User: Here are a target, bacterial shikimate kinase, and a 63-residue minibinder.

Target: MNIVLIGYRGTGKSAVGRLLADRLDLDFYDADEIVEKRGGQSIQKMVAAKGWEFFRELEKDVIRELSGIDAAVIATGGGAVLDPENVRLLKHKGRLIWLDADAQTVIARMQADTNNEQRRPSLTGSEPADETGAVMATRAPFYREAADICVDTSGKSLDEIVDEICSKLAS

Starting design: SKEEEIAQLRKDIKFSKILKANSIKLIESGKIGEASKIELTNLVKQKESWIAYAKEKIKELQQ

Predicted structure:
Amino acid sequence: MNIVLIGYRGTGKSAVGRLLADRLDLDFYDADEIVEKRGGQSIQKMVAAKGWEFFRELEKDVIRELSGIDAAVIATGGGAVLDPENVRLLKHKGRLIWLDADAQTVIARMQADTNNEQRRPSLTGSEPADETGAVMATRAPFYREAADICVDTSGKSLDEIVDEICSKLAS
Amino acid sequence: SKEEEIAQLRKDIKFSKILKANSIKLIESGKIGEASKIELTNLVKQKESWIAYAKEKIKELQQ
């Protein structure tokens, strides 16, 4: 069985996923990192140069390959599970965990990431707080429907989040 | 079973239509930046294509 982390960007999927995999003695994969390695550039640059359709097709290929693994923790990009085919593939061998957060938490985490490097955290650059919350609200019903487990990450340490995930997986 | 697949596809169509409609409202709101408009416009296009595919898949399963 795989453990698949889904949710909007800035909810800590990679950090939570790495710690969770370490605790469970499982391999960790970040789908966005694999997409960037295969594309030879950041997702932001890839979308700017080749468009969203090119990126989404590469993402689908990566998700198909990762869905065939067993006993791994998989972090997905925020838009990956908006495609029902990706959800179907990931659910075949995995449980989907929605890492949720309030908009203020997401914005703060995205700002911290962009201050150092422009790897993948924001495809839009500077965004108003109302924009982030609006986009998150648009996606929330889809994340909720796809998820087997939901965990609110707002105001929690990485250890608290991982403890909650482990507890809910054991139920 | 074919019935379970059809039920899942119908549910996915329902949520895809909701996501599309809400994305269109946000694009038309004038409250998001150009990069977000481009992303949401692409998402709307992808949902339109996927809904058409899913409806055809349901017809195939019902034969």
């Amino acid at each position: 069985m795989n453990i698949v982390l889904i949710g909007y960007r800035g909810t800590g999927k990679s950090a939570v996923g790495r710690l969770l995999a370490d605790r469970l003695d499982l391999d960790f994969y970040d789908a966005d990192e694999i997409v960037e390695k295969r594309g030879g550039q950041s997702i932001q640059k890839m979308v700017a140069a080749k468009g969203w359709e090119f990126f989404r097709e590469l993402e689908k290929d990566v998700i198909r390959e990762l869905s065939g693994i067993d006993a791994a923790v998989i972090a997905t990009g925020g838009g990956a599970v908006l495609d029902p085919e990706n959800v179907r593939l990931l659910k075949h061998k995995g449980r989907l965990i929605w890492l949720d957060a309030d908009a203020q938490t997401v914005i703060a985490r995205m700002q911290a990431d962009t201050n150092n490097e422009q790897r993948r955290p924001s495809l839009t650059g500077s965004e108003p707080a109302d924009e982030t919350g609006a986009v998150m609200a648009t996606r929330a019903p889809f994340y909720r429907e796809a998820a087997d487990i939901c965990v609110d990450t707002s105001g929690k340490s990485l250890d608290e989040i991982v403890d909650e995930i482990c507890s809910k997986l054991a139920s | 079973s074919k019935e379970e697949e059809i039920a899942q596809l119908r549910k996915d169509i329902k949520f895809s239509k909701i996501l599309k409609a809400n994305s269109i409202k946000l694009i038309e709101s004038g409250k998001i930046g150009e990069a977000s408009k481009i992303e949401l416009t692409n998402l709307v296009k992808q949902k339109e294509s996927w809904i058409a595919y899913a409806k055809e898949k349901i017809k195939e399963l019902q034969q």

How does the binder sit?

Advisor: It lays two helices against a largely helical surface. From the first, Phe15, Leu19 and Leu26 cover a strip including the target's Leu82, Ala134, Val135, Thr138 and Phe142. The connecting loop meets the target's Glu131, and the second helix reaches its Trp52, Arg139 and Pro84. All structures and binding effects here are computed estimates that only experiments could confirm. Each candidate is compared with the reference, the best design so far.

User: Does binding get worse or better with the edit glycine 33 to alanine?

Advisor: Worse, the prediction says. The binder's Gly33 sits in the loop, its backbone hydrogen-bonded to the target's Glu131. With alanine, no reliable binding arrangement emerges. The turn may need a backbone shape that glycine adopts more easily.

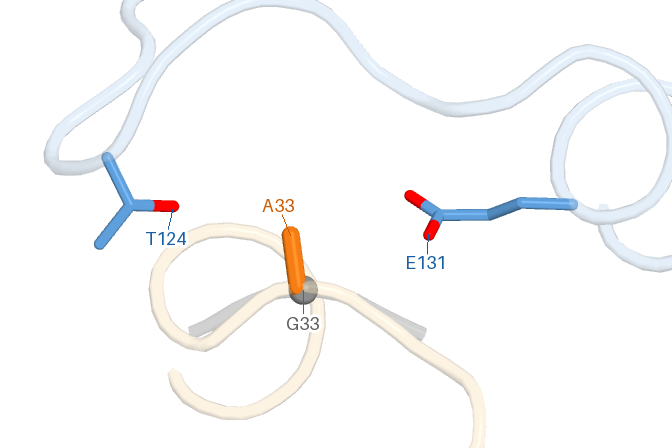
Glycine 33 to alanine near the target's Thr124 and Glu131, with the old side chain gray, the new one orange and target residues blue. Only one of the repeated predictions is pictured each time, with dashes for its possible hydrogen bonds; only those that persist from model to model count as bonds in the text.

User: Does tryptophan 50 to tyrosine raise, lower or preserve binding?

Advisor: It raises predicted binding, and this candidate becomes the reference. Both residues rest against the target's Pro84 from the second helix. Aromatic rings pair well with proline, and the smaller one may fit more comfortably, though the contact itself is unchanged.

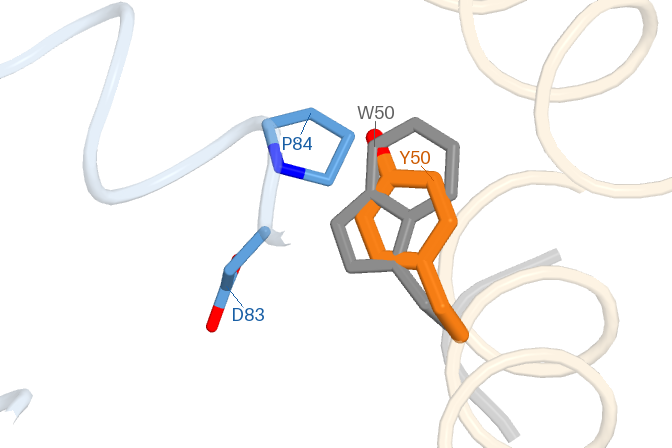
Tryptophan 50 to tyrosine beside the target's Asp83 and Pro84.

User: How does a candidate fare with phenylalanine 15 to asparagine, leucine 19 to asparagine and asparagine 42 to glutamate?

Advisor: Far worse in the model, with no dependable placement. The binder's Phe15 and Leu19 had enclosed the target's Phe142 and its neighbors, while Asn42 touched the target's Trp52. Putting polar amides on that greasy patch is a plausible cause, but the edits cannot be separated.

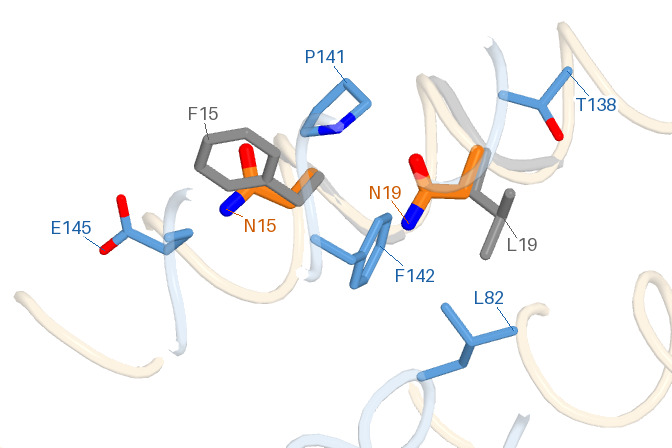
Phenylalanine 15 and leucine 19 to asparagine, overlaid on the earlier pose, near the target's Leu82, Thr138 and Phe142.

User: True or false: asparagine 42 to aspartate, lysine 47 to glutamine and tyrosine 50 to phenylalanine together strengthen binding.

Advisor: False; predicted binding weakens. All three positions keep their contacts, and the binder's Asp42 adds a salt bridge to the target's Arg56. However, the binder's Glu39 loses that arginine and the target's Trp52, and Phe15 leaves the target's Pro141. The new bridge may merely displace an existing one.

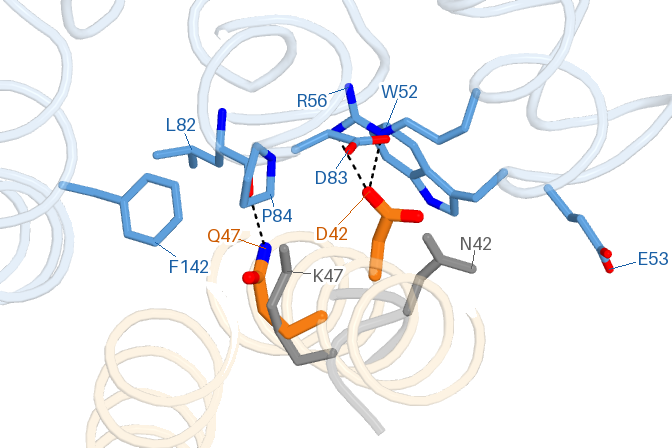
Asparagine 42 to aspartate and lysine 47 to glutamine near the target's Trp52, Arg56 and Leu82.

User: Is glutamate 39 to aspartate better or worse?

Advisor: Much worse, most likely. In the reference, this second-helix glutamate bridges the target's Arg56 and Arg139, hydrogen-bonds to its Ser122 and leans on its Trp52. Aspartate yields no convincing complex. It has the same charge but is one carbon shorter, so reach seems to matter.

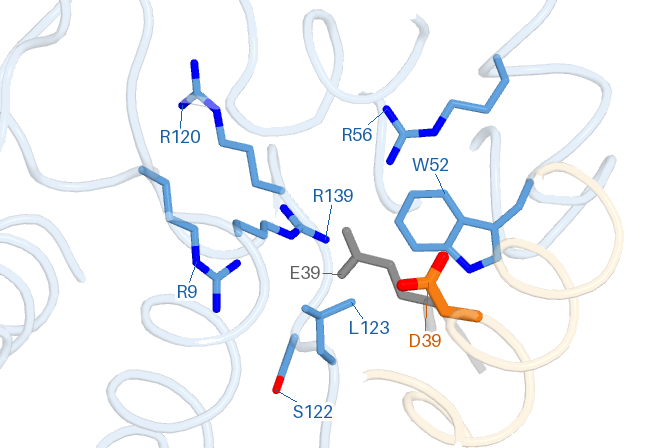
Glutamate 39 to aspartate among the target's Trp52, Arg56, Ser122 and Arg139.

User: What does serine 36 to phenylalanine do to binding?

Advisor: It lowers it sharply, by prediction. Early in the second helix, the binder's Ser36 hydrogen-bonds to the target's Glu131. Phenylalanine cannot make that bond and probably crowds the spot; the model finds no secure placement.

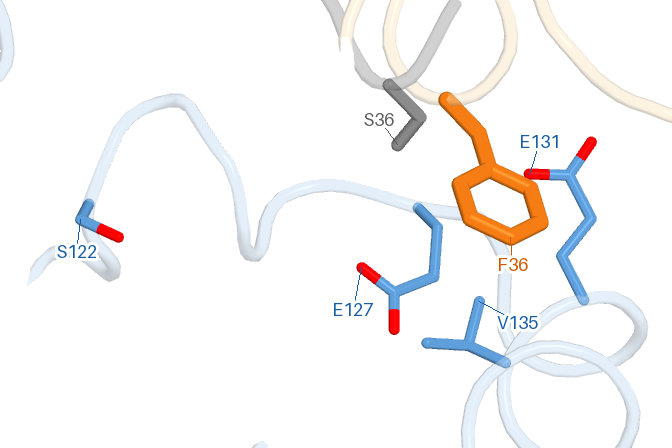
Serine 36 to phenylalanine near the target's Glu127, Glu131 and Val135.

User: How does lysine 45 to tyrosine compare with the reference?

Advisor: It is predicted to fare worse. Neither residue at this second-helix position keeps steady contact with the target, so the contacts leave the drop unexplained.

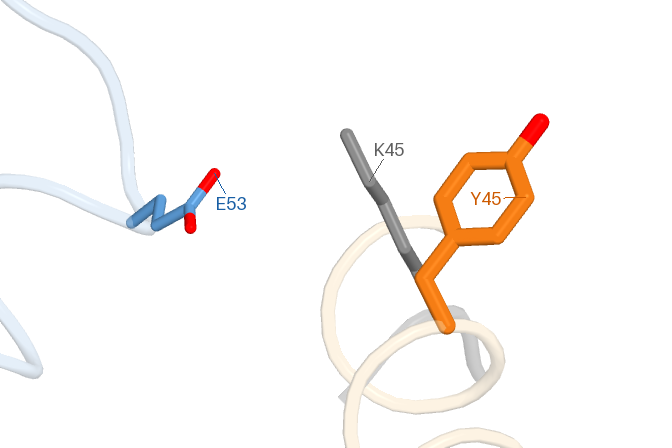
Lysine 45 to tyrosine with the target's Glu53.

User: True or false: asparagine 22 to alanine strengthens binding.

Advisor: False; computed binding gets weaker. Both residues touch the target's Thr138 from the first helix. A larger, polar side chain may suit threonine's hydroxyl better, though no specific bond shows this.

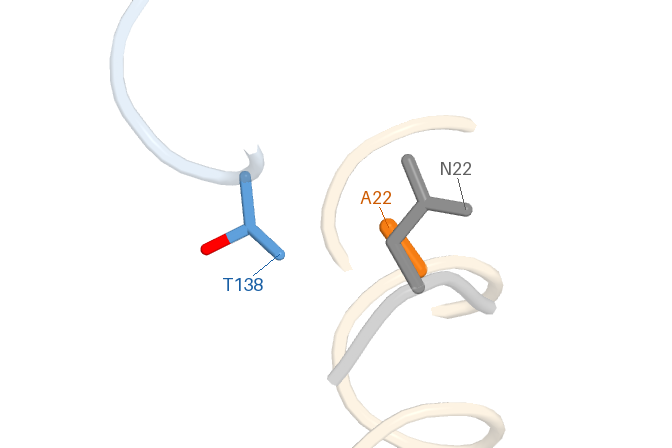
Asparagine 22 to alanine beside the target's Thr138.

User: Does binding get worse or better with leucine 26 to lysine?

Advisor: Far worse, the model suggests. Late in the first helix, the binder's Leu26 covers the target's Ala134 and Val135. Lysine gives no trustworthy pose, probably because a charge is poorly accommodated against those nonpolar side chains.

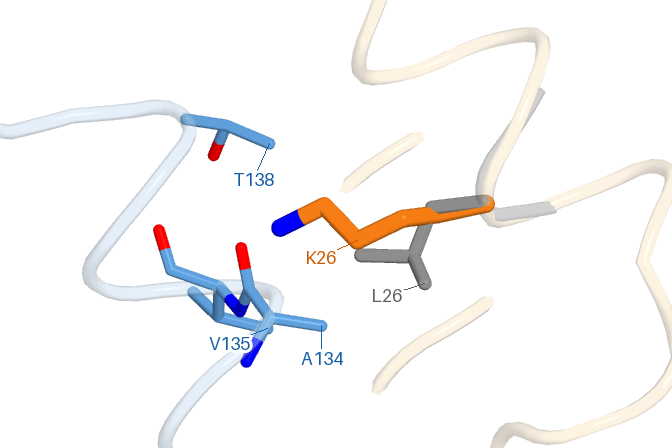
Leucine 26 to lysine, overlaid on the earlier pose, facing the target's Ala134, Val135 and Thr138.

User: Do leucine 26 to alanine, alanine 35 to serine and asparagine 42 to leucine together raise, lower or preserve binding?

Advisor: They greatly lower predicted binding, leaving the placement uncertain. The binder's Ala35 only grazed the target's Pro121, and Asn42 lay against its Trp52. Shrinking the binder's Leu26 could uncover the nonpolar patch beneath it, but any of the edits may contribute.

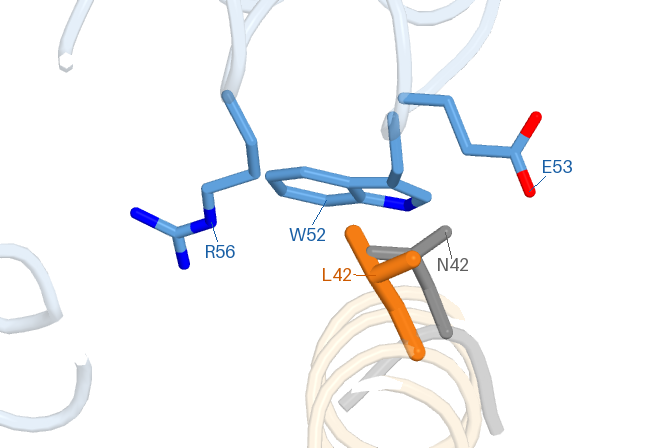
Asparagine 42 to leucine near the target's Trp52, Glu53 and Arg56.

User: How does the candidate with lysine 47 to tryptophan fare?

Advisor: Far worse, as modelled. Like lysine, this second-helix tryptophan hydrogen-bonds to the backbone of the target's Leu82, and it also presses against that residue. Meanwhile the binder's Leu19 loses the target's Leu82 and Thr138. The bulky ring seems to gain its contact at the first helix's expense.

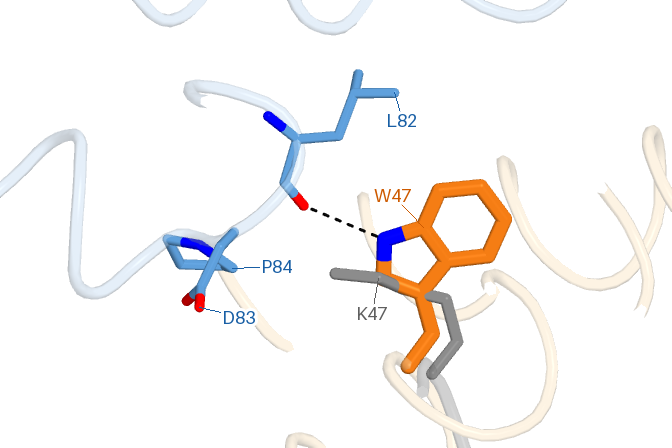
Lysine 47 to tryptophan beside the target's Leu82, Asp83 and Pro84.

User: True or false: leucine 26 to isoleucine, alanine 35 to aspartate and lysine 47 to alanine together strengthen binding.

Advisor: False; expected binding is much weaker. The binder's Ile26 keeps the target's Ala134 but loses Val135, while Asp35 and Ala47 make no lasting contact. The binder shifts, gaining contacts through Ser36 and Gln46, but its Leu19 leaves the target's Leu82 and its Asn22 leaves Thr138. Blame cannot be assigned to one edit.

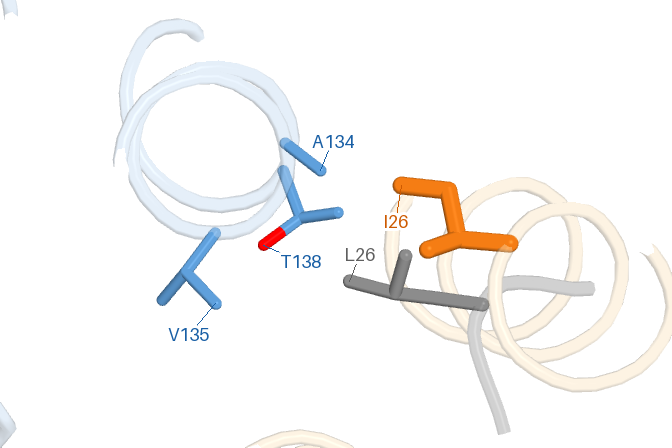
Leucine 26 to isoleucine facing the target's Ala134, Val135 and Thr138.

User: Is phenylalanine 15 to methionine worse or better for binding?

Advisor: Better, most likely, and it joins Tyr50 in the reference. Methionine keeps the target's Pro141 and Phe142 but gives up Glu145, while the binder's Leu26 gains the target's Thr138. A flexible hydrophobic side chain may let the first helix settle more snugly.

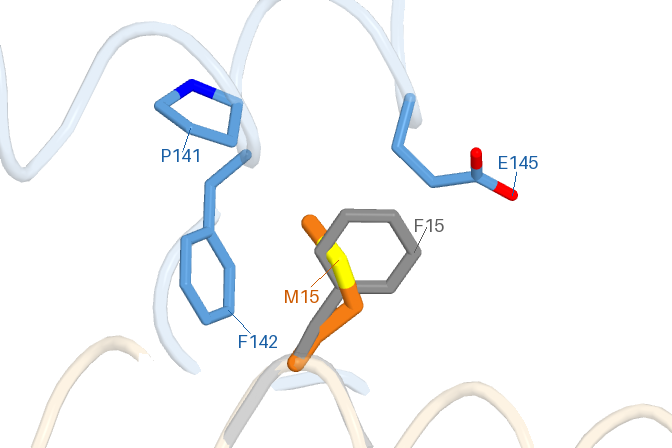
Phenylalanine 15 to methionine against the target's Pro141, Phe142 and Glu145.

User: Does glutamate 39 to serine raise, lower or preserve binding?

Advisor: It lowers predicted binding steeply. Serine still touches the target's Trp52, but the salt bridges to its Arg56 and Arg139 vanish. Together with the aspartate result, this suggests a need for both charge and length.

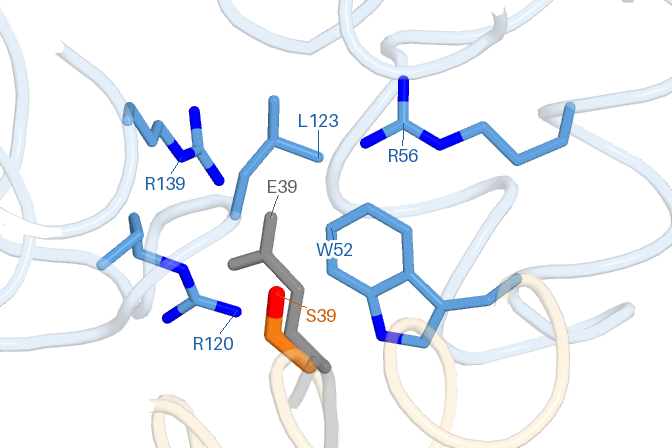
Glutamate 39 to serine near the target's Trp52, Arg56 and Arg139.

User: How does isoleucine 32 to arginine compare with the reference?

Advisor: It fares far worse in the prediction. The binder's Ile32 rests on the target's Glu131 from the loop. Arginine could in principle pair with that acid, yet no credible complex forms. Compact nonpolar packing may matter more here than opposite charge.

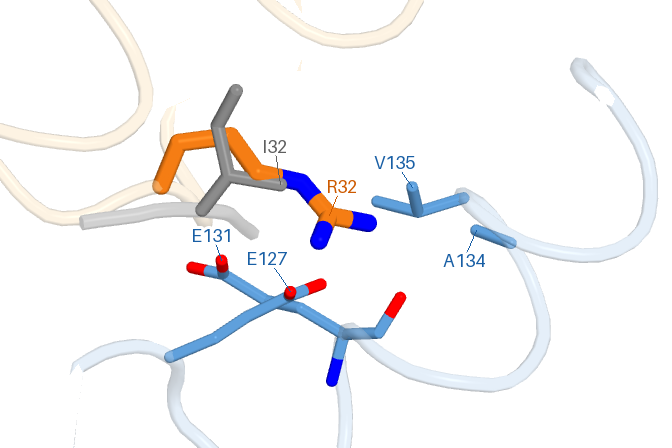
Isoleucine 32 to arginine near the target's Glu127, Glu131 and Val135.

User: True or false: lysine 11 to arginine strengthens binding.

Advisor: False; predicted binding is essentially unchanged, so lysine stays. Arginine loses some packing but keeps the first helix's salt bridge to the target's Glu145. Either positive residue seems adequate.

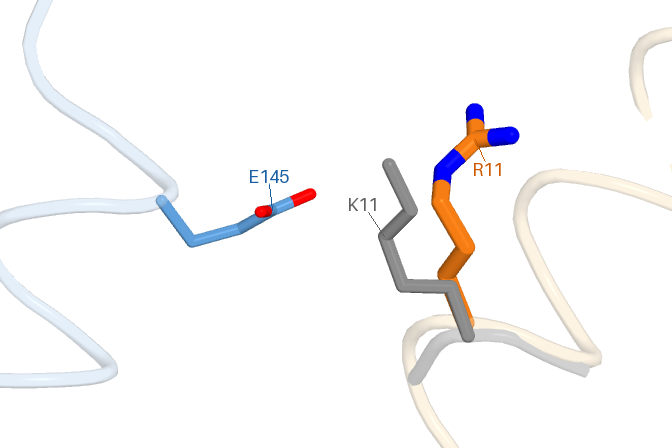
Lysine 11 to arginine beside the target's Glu145.

User: Does binding get worse or better with lysine 47 to tyrosine?

Advisor: Much worse, most likely. Lysine reached the backbone of the target's Leu82, whereas tyrosine leaves the binder without a reliable pose. As with tryptophan, a ring appears too bulky here.

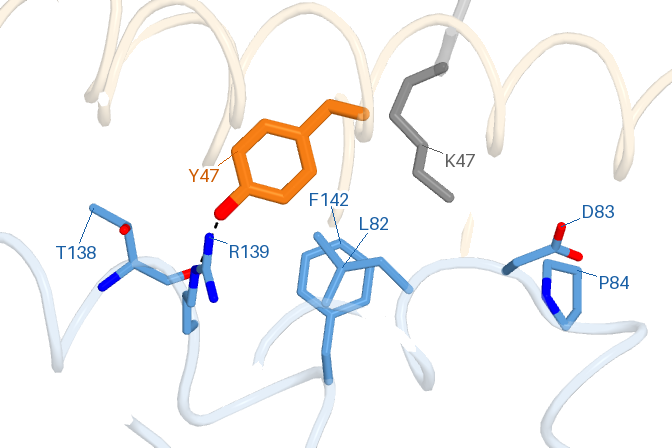
Lysine 47 to tyrosine near the target's Leu82, Pro84 and Phe142.

User: What does asparagine 22 to aspartate do to binding?

Advisor: It raises computed binding and is carried into the reference. Aspartate touches the target's Thr138 just as asparagine did. It keeps the size and polarity that alanine lacked, but the contacts do not reveal why the charge would help.

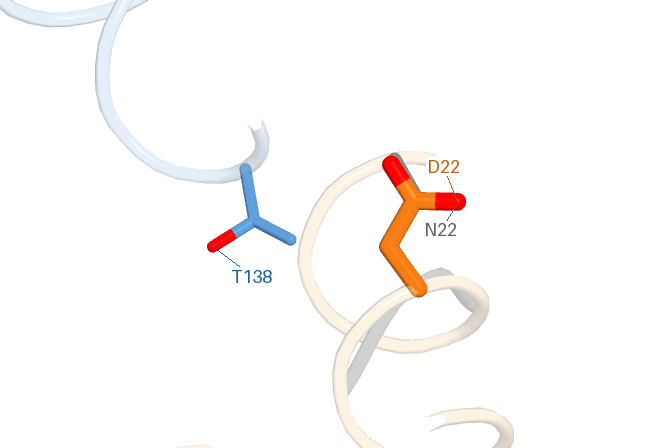
Asparagine 22 to aspartate beside the target's Thr138.

User: How does a candidate fare with isoleucine 38 to leucine, leucine 43 to threonine and lysine 47 to glutamine?

Advisor: Better, by prediction, and all three are kept. The binder's Leu38 brushes the target's Trp52 as isoleucine did, Thr43 trades packing on the target's Leu82 for a hydrogen bond to Arg139, and Gln47 preserves the backbone bond.

The pose shifts. The binder's Ser36, Glu39 and Leu40 gain contacts with the target's Glu131, Tyr8 and Val135, respectively, while its Lys11, Met15 and Glu39 lose some packing. Gln47 also appeared in a weaker candidate, so the credit belongs to the combination.

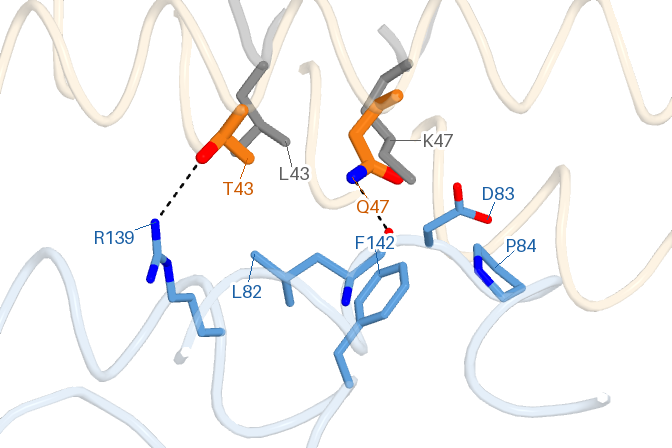
Lysine 47 to glutamine and leucine 43 to threonine near the target's Leu82, Arg139 and Phe142.

User: Which design is best overall?

Advisor: That last candidate, with a confidently modelled interface and far better predicted binding than the start. It carries Met15, Asp22, Leu38, Thr43, Gln47 and Tyr50.

Final design: SKEEEIAQLRKDIKMSKILKADSIKLIESGKIGEASKLELTNTVKQQESYIAYAKEKIKELQQ

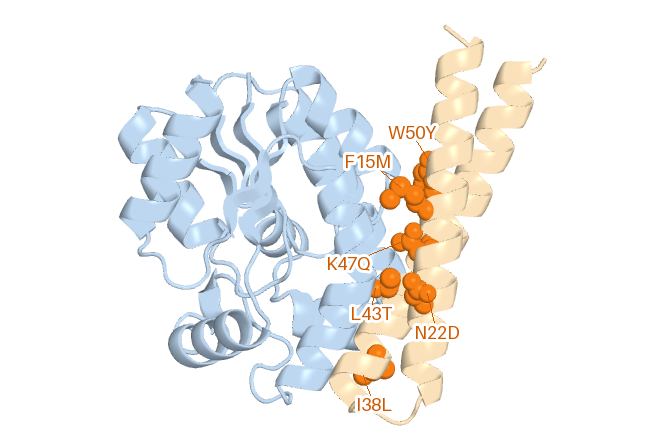
The final complex, with the target pale blue, the binder pale orange and side chains that differ from the start as orange spheres.

User: What does this target want from a binder?

Advisor: On the first helix, the predictions favor hydrophobic residues at 15, 19 and 26, covering the target's Phe142, Leu82, Ala134 and Val135. They also favor aspartate at 22 against its Thr138, and either lysine or arginine at 11 for its Glu145. Around the loop, they favor keeping the binder's Ile32, Gly33 and Ser36 against the target's Glu131.

On the second helix, they favor a full-length glutamate at 39, which finally bridges the target's Arg9 and Arg139, a slender hydrogen-bond donor at 47 for its Leu82 backbone, and tyrosine at 50 on its Pro84. Threonine at 43 is supported only in combination.

They disfavor shortening the binder's Glu39, replacing its Gly33, placing positive residues at 26 or 32, and putting aromatic rings at 36 or 47. A new contact may not pay if it displaces existing ones.